# Antibody substitutions against the SIN3 PAH domain

The target is a PAH domain of the Saccharomyces cerevisiae transcriptional regulatory protein SIN3: RPLNVKDALSYLEQVKFQFSSRPDIYNLFLDIMKDFKSQAIDTPGVIERVSTLFRGYPILIQGFNTFLPQG

The starting binder is an antibody Fv: VH: EVQLLESGGGLVQPGGSLRLSCAASGFTFSSYGMSWVRQAPGKGLEWVSSISDSGGSTYYADSVKGRFTISRDNSKNTLYLQMNSLRAEDTAVYYCARPYYKTSGTYNFMYVWGQGTTVTVSS VL: QAVLTQPASLSASPGASASLTCTLRSGINVEDDFIYWYQQKPGSPPQYLLRYYSDSFKQQGSGVPSRFSGSKDASANAGILLISGLQSEDEADYYCMILDITGSVFGGGTKLTVL

Folding the sequences together gives this model.
């Protein structure tokens, strides 16, 4: 099924909750998204940075990857 | 064509100091972070240090923290590594490397490599 | 407790395939990381070959022949570099790498001997 805006908001709340005591990690995630939106990095690059930032949190990594274009 | 040329290697006694330089050409140097990677004789690769495009952020491997200082001069398209309190285990070929992405302060893999300069620390 | 473990050497015949492994330490899941591969010939600096996260998210280095490819063996917690149709110029040291918050982490390297 196609992912929608509610799915994206739910993921963002999940990330914010996981790092509620570490706002520096959440802010780094927002910086990665800014770089991706501005096309400073491509899809392999954003996966690399999210997987590195969220190392040890496989559900967050897998959840992020579901929003990316395949291929 | 993108080129990185290291210099400043040589023979130095333990406890001594040495400054490496890396001359960059063929790309907009000030748009890229830069890294140093070393390789001891007959051994594998070891990341040493990285610096952001502006020079505002620096990162070091634990093995060199407090002894090595990475810096850059964007007006001269040159990267530097100041090495103090040198030890025998610092003996290696030192490579200058440019990352794949232009973004500053972000994790980035080494894409373009120089030819290396040799540092030998022995008494 | 090395982060990335590679066998020290591997031999294969011209025209055959070589499968080079890069095993991640317990506690780091290969399925969650991009695995980077570098080739280094004697007397030369390393050269970037490719990176692999999944068949959907991978990248071949510029000018790197398609006979070089990446994969993963999740049951072994390992990244794999496959070199098919081996040629004599493929004789080299091969390093895997993952990115870390503190920088890059390299494996110890595998010396590939072609016959």
């Amino acid at each position: 099924r196609p992912l929608n805006v509610k799915d994206a908001l739910s993921y963002l709340e999940q990330v914010k909750f996981q790092f509620s005591s570490r706002p520096d990690i959440y802010n780094l995630f927002l910086d990665i998204m800014k770089d991706f939106k501005s096309q400073a990095i491509d899809t392999p690059g954003v996966i690399e940075r999210v997987s590195t930032l969220f190392r040890g949190y496989p559900i967050l990594i897998q959840g992020f990857n579901t929003f990316l274009p395949q291929g | 064509e993108v080129q990185l040329l290291e210099s400043g290697g040589g023979l130095v006694q333990p406890g001594g100091s040495l400054r490496l330089s890396c001359a960059a050409s063929g790309f907009t140097f000030s748009s890229y972070g830069m890294s140093w990677v070393r390789q001891a004789p007959g051994k594998g690769l070891e990341w040493v240090s990285s610096i952001s495009d502006s020079g505002g952020s620096t990162y070091y491997a634990d093995s060199v923290k407090g002894r090595f200082t990475i810096s850059r001069d964007n007006s001269k398209n040159t990267l530097y590594l100041q090495m103090n309190s040198l030890r025998a285990e610092d003996t290696a070929v030192y490579y200058c490397a440019r990352p794949y992405y232009k973004t500053s302060g972000t994790y980035n893999f080494m894409y373009v490599w120089g030819q290396g300069t040799t540092v030998t620390v022995s008494s | 407790q090395a982060v990335l473990t590679q066998p020290a050497s591997l031999s294969a015949s011209p025209g055959a395939s070589a499968s080079l492994t890069c095993t991640l330490r317990s506690g780091i899941n290969v399925e969650d990381d991009f695995i980077y591969w570098y080739q280094q010939k004697p007397g030369s600096p390393p050269q970037y070959l490719l990176r692999y996260y999944s068949d959907s998210f991978k990248q071949q280095g510029s000018g790197v022949p398609s006979r070089f490819s990446g994969s993963k063996d999740a049951s072994a917690n390992a990244g794999i570099l496959l070199i098919s149709g081996l040629q004599s110029e493929d004789e080299a040291d091969y390093y895997c790498m993952i990115l870390d918050i503190t920088g890059s982490v390299f494996g110890g390297g595998t010396k590939l001997t072609v016959l």

The site includes a target helix running through T43, I47, R49 and L53, the flanking loop residues D42 and R55, and a stretch from P58 to G71. All structures and binding changes here come from a computer model that evaluates predicted interfaces, and none is measured.

Binder residues are marked VH or VL, and unmarked residues belong to the target. Numbering is sequential along each chain. Each mutant is built on and compared with the baseline, the best design so far.

## VH T106I + VL D32F

VH T106 grazes R49, while VL D32 rests against P58 and I61. What happens when both become hydrophobic?

The pair brings a predicted gain and becomes the baseline. VH I106 makes no steady contact, while VL F32 covers P58, I61 and Q62. A ring plausibly suits this largely nonpolar patch better than a carboxylate, though this mutant cannot separate the two substitutions.

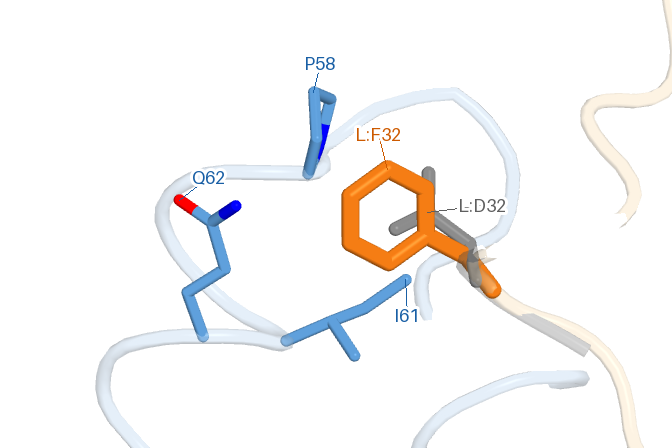
VL D32F beside target P58, I61 and Q62, with the old side chain gray, the new one orange and target residues blue. Here and below, any dashes link polar atoms that lie close in one sampled model; a bond that most other predictions lack is treated as absent in the text.

## VL F57H

Can histidine stand in for VL F57, which lies against T43, I47 and L68?

The score is essentially unchanged, and the baseline stays. Histidine keeps only I47. Elsewhere, VH S104 replaces VH T103 as a hydrogen-bond partner of R49 and VH Y107 reaches L53, which may compensate.

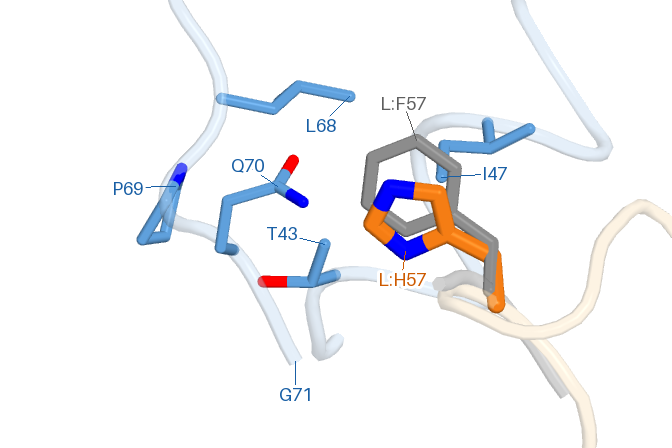
VL F57H with target T43, I47 and L68.

## VH T103Y

VH T103 touches D35 and A40 and hydrogen-bonds to R49. How does a bulkier tyrosine fare?

It is computed to be about neutral and is not kept. Of those partners tyrosine retains only A40, suggesting that the threonine's other contacts are dispensable.

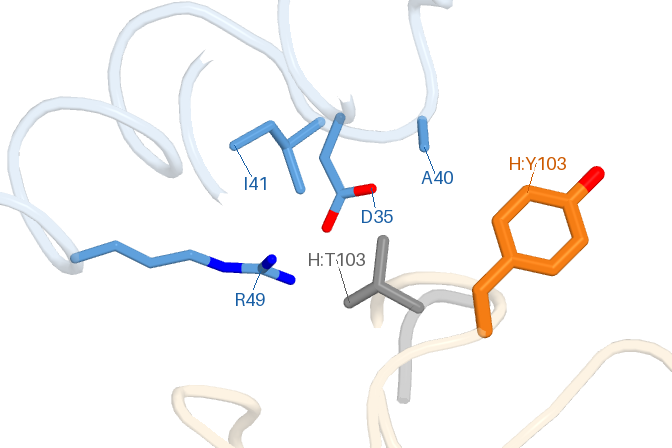
VH T103Y near target D35, A40 and R49.

## VH Y107F

VH Y107 leans on R49 and T52, and its backbone hydrogen-bonds to R49. What does removing its hydroxyl do?

The mutant is predicted to bind more tightly and becomes the baseline. Phenylalanine holds the same contacts, and VH Y101 now also meets R49. The contacts explain little, but the hydroxyl may have been costly to bury.

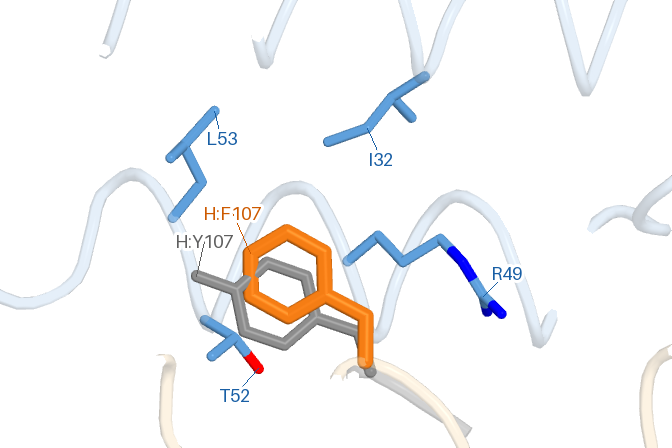
VH Y107F among target I32, R49, T52 and L53.

## VL Y53N + VL I98E

VL Y53 sits against I47 and hydrogen-bonds to N65, while VL I98 only brushes R55. What follows from a small amide at the first position and an acid at the second?

The result is a predicted loss, so neither is kept. VL E98 forms a salt bridge with R55, but VL N53 has no lasting contact. Losing the ring on I47 may outweigh the new charge pair, though neither substitution is tested alone.

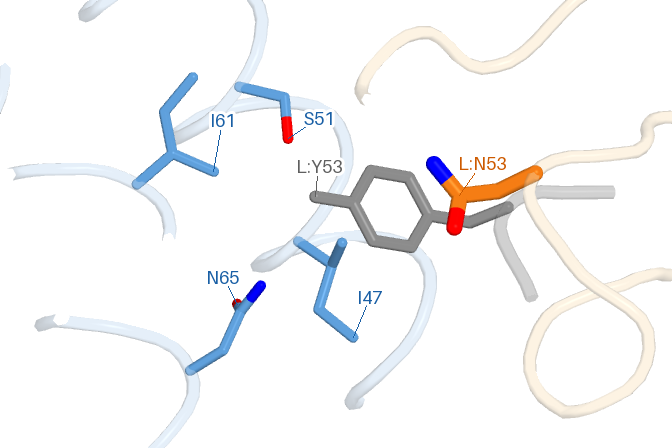
VL Y53N with target I47 and N65.

## VL F57Y

What if VL F57, still against T43, I47 and L68, acquires a hydroxyl?

This mutant is slightly superior by the score and is carried forward. Tyrosine keeps T43 and I47, gives up L68 and hydrogen-bonds to the backbone of P69, which may account for the small edge.

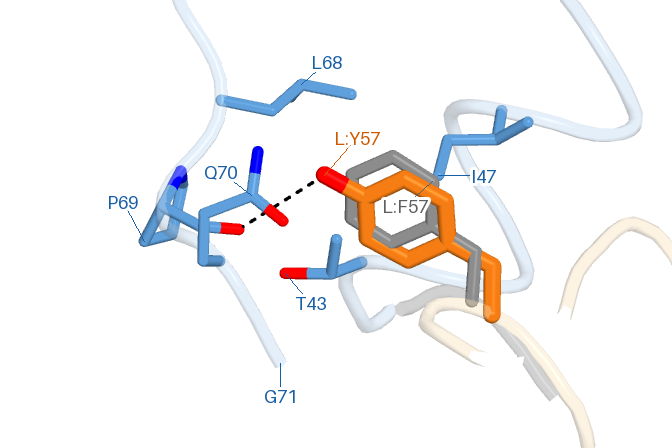
VL F57Y near target T43, I47, L68 and P69.

## VH F107Y

In the current baseline, VH F107 contacts I32, R49, T52 and L53, with its backbone bonded to R49. How does tyrosine compare in this setting?

It is computed to be unfavorable, and phenylalanine stays. Tyrosine holds R49 and T52 but loses I32 and L53. Those aliphatic side chains probably prefer a plain ring to one with a polar tip.

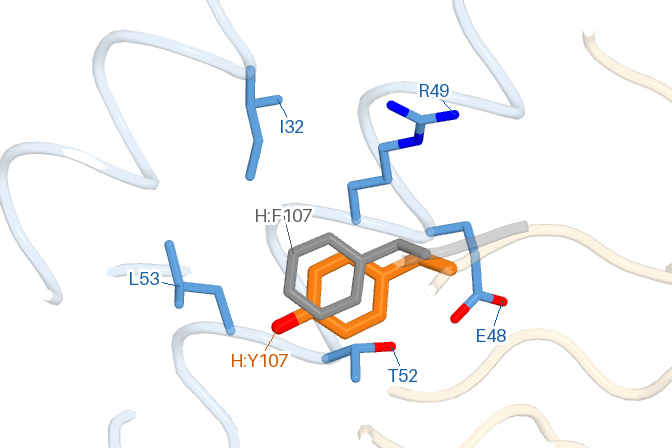
VH F107Y with target I32, R49, T52 and L53.

## VH F107Y + VL F32D

Suppose the same substitution beside I32 and L53 is combined with aspartate in place of VL F32, which covers P58, I61 and Q62. What then?

The predicted loss is large, and the baseline stands. VH Y107 again misses I32 and L53. VL D32 touches I61 and bonds through its backbone to S51, but leaves P58 and Q62. Since VH F107Y alone costs less, the ring at VL 32 appears to matter in its own right.

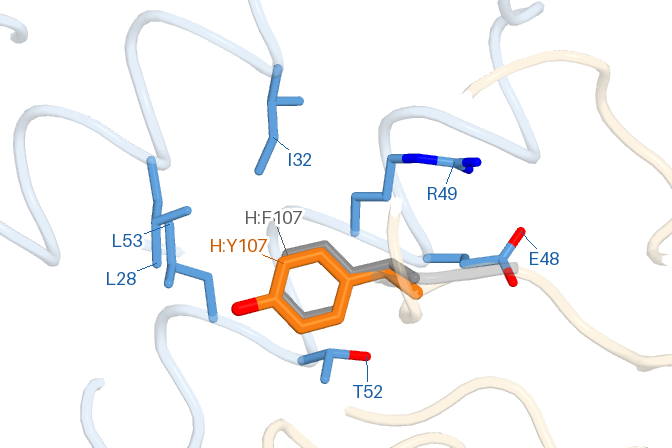
VH F107Y amid target L28, I32, R49, T52 and L53.

## VH F107Y + VL R51G

The framework residue VL R51 skims D42, P44 and G45. What is the effect of removing its side chain while VH F107, on I32, R49, T52 and L53, becomes tyrosine?

The mutant is inferior by the score and is set aside. VL G51 has no stable contact, VH Y107 merely grazes E48, and CDR-H3 now holds R49 through VH K102 and VH S104. VH F107Y is unfavorable alone, so glycine's share is unclear.

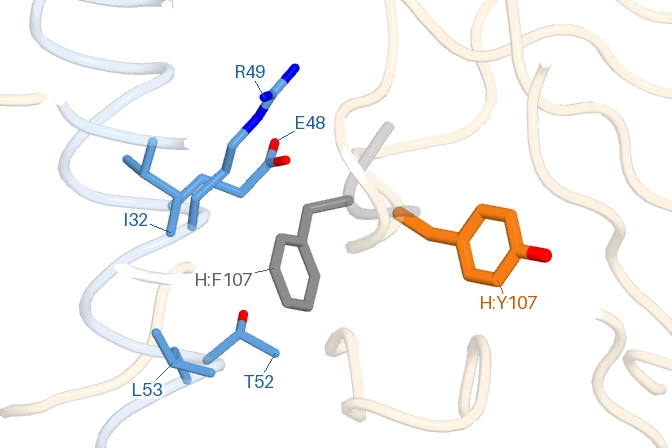
VH F107Y beside target I32, E48, R49 and T52.

## VL Y57L

VL Y57 contacts T43 and I47 and bonds to the P69 backbone. Does an aliphatic leucine change things?

Predicted binding is about the same, and tyrosine remains. Leucine touches only I47, so hydrophobic cover of that residue may be most of what this position supplies.

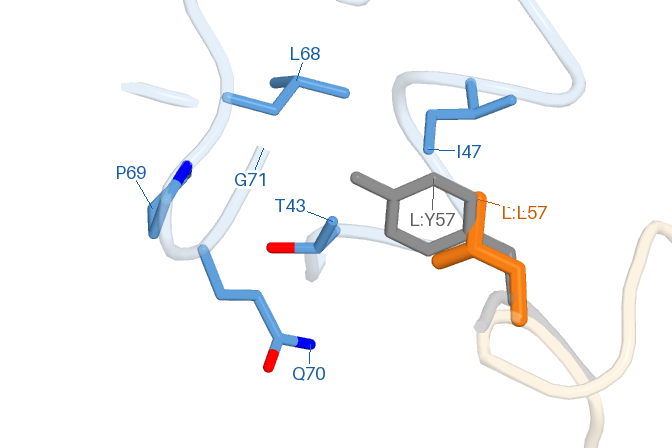
VL Y57L with target T43, I47 and P69.

## VL F32Y

How does the patch of P58, I61 and Q62 respond when VL F32, which lies across it, becomes tyrosine?

The two are roughly level by the score, so the baseline is unchanged. Tyrosine preserves the packing and adds a hydrogen bond to Q62, while VH T103 loses its contacts. Either aromatic ring seems to suit the patch.

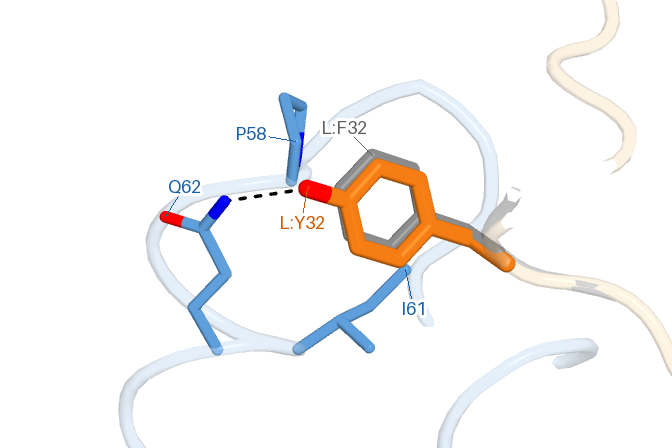
VL F32Y against target P58, I61 and Q62.

## VL F32Q + VL I98K

VL F32 covers P58, I61 and Q62, and VL I98 lies at the edge of R55. What do glutamine and lysine do in their places?

This mutant is predicted to bind far more weakly and is dropped. VL Q32 still meets P58 and I61. VL K98 puts a positive charge near R55, which loses its salt bridge with VL D100 and its hydrogen bond to the VL L99 backbone. Repulsion is a likely cause, though the missing ring may contribute.

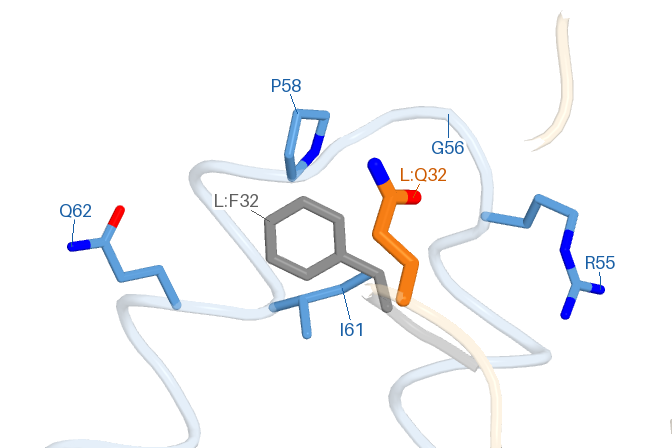
VL F32Q near target R55, P58, I61 and Q62.

## VL D33Y

VL D33 forms a salt bridge with R55. What comes of trading its charge for an aromatic ring?

The substitution is expected to hurt greatly and is not adopted. The model cannot place the mutant reliably, so its new contacts are unknown. Presumably R55 needs the acidic partner, and tyrosine may also be too bulky.

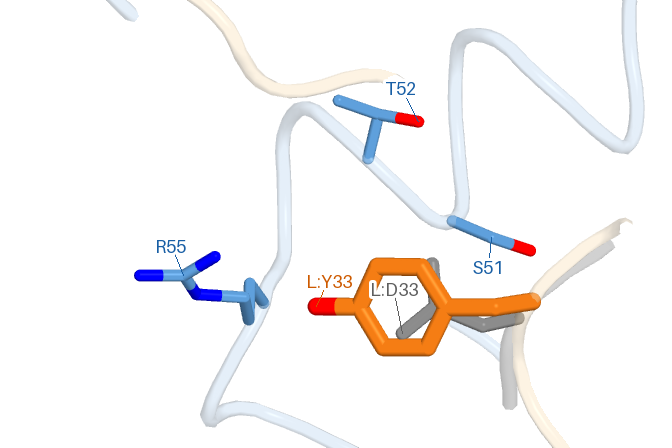
VL D33Y with target S51, T52 and R55.

## VL R51F

VL R51 makes only glancing contact with D42, P44 and G45. How does phenylalanine do there?

It gives a predicted loss, and arginine stays. The ring just reaches P44. Meanwhile VH T103 loses A40 and R49, and VH F107 loses T52 while gaining L28. This framework position may act indirectly, by influencing how CDR-H3 sits.

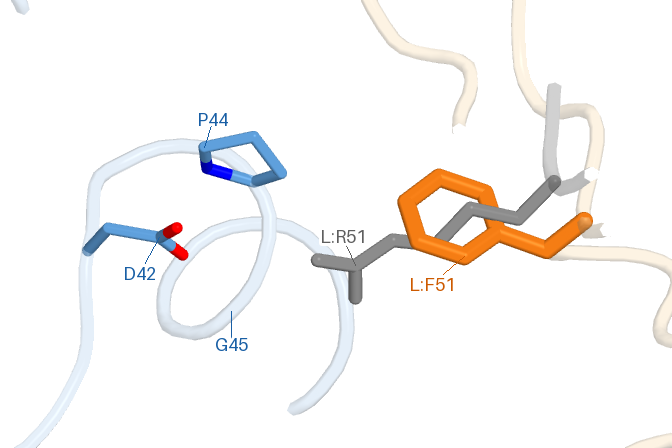
VL R51F beside target D42, P44 and G45.

## VL F34E + VL Y53V

VL F34 lies on P44, I47 and E48, and VL Y53 also touches I47. What if they become glutamate and valine?

The pair is computed to be strongly unfavorable and is discarded. No dependable bound structure emerges. Removing both rings probably uncovers I47, and glutamate could repel E48, but the two effects cannot be separated.

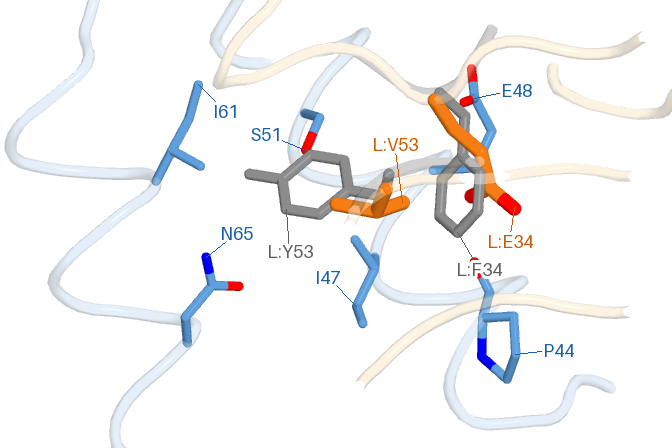
VL F34E + VL Y53V with target P44, I47, E48 and N65.

## VL Y57H

How does histidine compare with VL Y57, which touches T43 and I47 and bonds to the P69 backbone?

It is predicted to bind more weakly, so tyrosine is retained. Histidine contacts only I47, as leucine does, so contacts do not explain their different outcomes. Histidine roughly matched phenylalanine earlier, and its greater polarity may carry a small cost that shows only against the slightly better tyrosine.

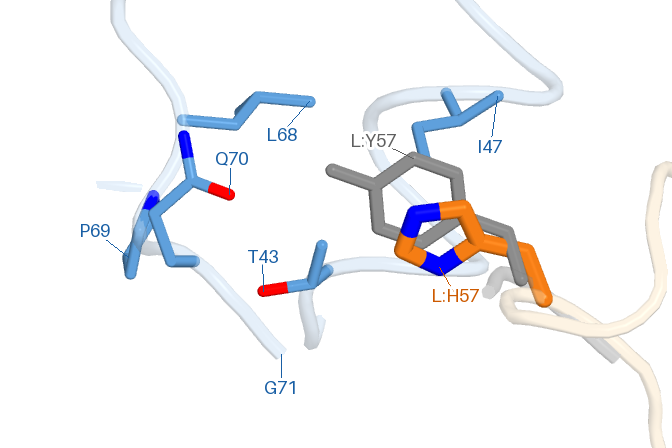
VL Y57H near target T43, I47 and P69.

## VL S56A

VL S56 lightly brushes G71. Does its hydroxyl matter?

Alanine makes no appreciable predicted difference, and the baseline holds. It has no persistent contact, as fits a peripheral position. VL Y57 also loses its bond to P69, a further hint that this bond contributes little.

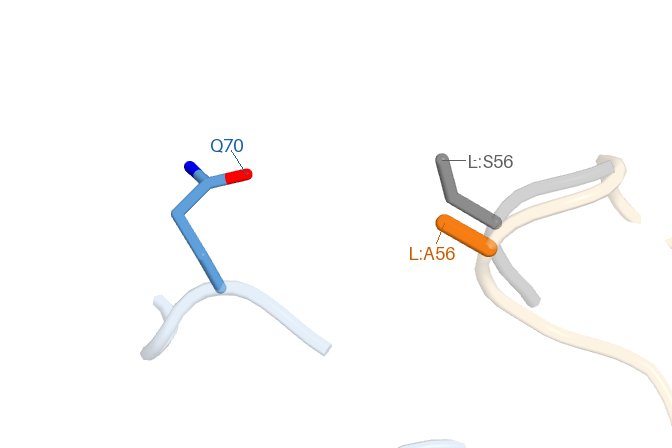
VL S56A beside target Q70.

## Which design ranks highest?

The best design carries VH T106I + VH Y107F + VL D32F + VL F57Y. It is far superior to the start by the score, and its interface is predicted with moderate confidence.

Its sequence is: VH: EVQLLESGGGLVQPGGSLRLSCAASGFTFSSYGMSWVRQAPGKGLEWVSSISDSGGSTYYADSVKGRFTISRDNSKNTLYLQMNSLRAEDTAVYYCARPYYKTSGIFNFMYVWGQGTTVTVSS VL: QAVLTQPASLSASPGASASLTCTLRSGINVEFDFIYWYQQKPGSPPQYLLRYYSDSYKQQGSGVPSRFSGSKDASANAGILLISGLQSEDEADYYCMILDITGSVFGGGTKLTVL

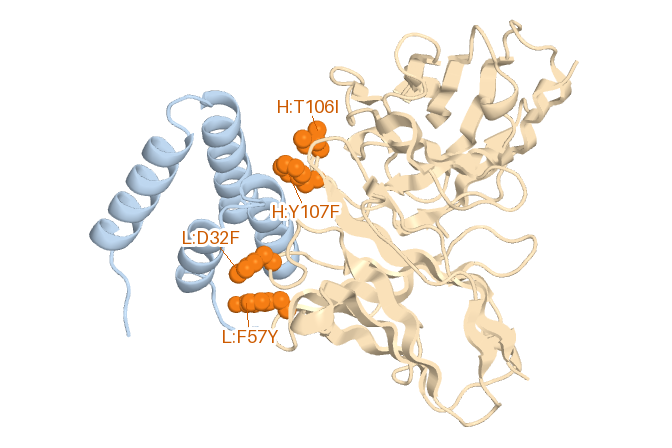
The whole final complex, with the target pale blue, the binder pale orange and side chains that differ from the start as orange spheres.

## What does this target want from a binder?

The predictions favor aromatic cover of the target's nonpolar patches: phenylalanine or tyrosine at VL 32 over P58 and I61, and phenylalanine rather than tyrosine at VH 107 near I32 and L53. Around I47 they favor keeping VL F34 and VL Y53, although that evidence comes from double mutants. Tyrosine or leucine serves at VL 57.

They also favor acidic partners for R55, supplied by VL D33 and VL D100. VH Y101 hydrogen-bonds to D42 and the G45 backbone, but no mutant tests it. VH 103 and VL 56 tolerate the substitutions tried.

The changes to avoid, by these predictions, are replacing the acid at VL 33 with a ring, placing aspartate at VL 32, exchanging VL Y57 for histidine and exchanging VL R51 for phenylalanine. Like charges beside R55 or E48 are probably unfavorable too.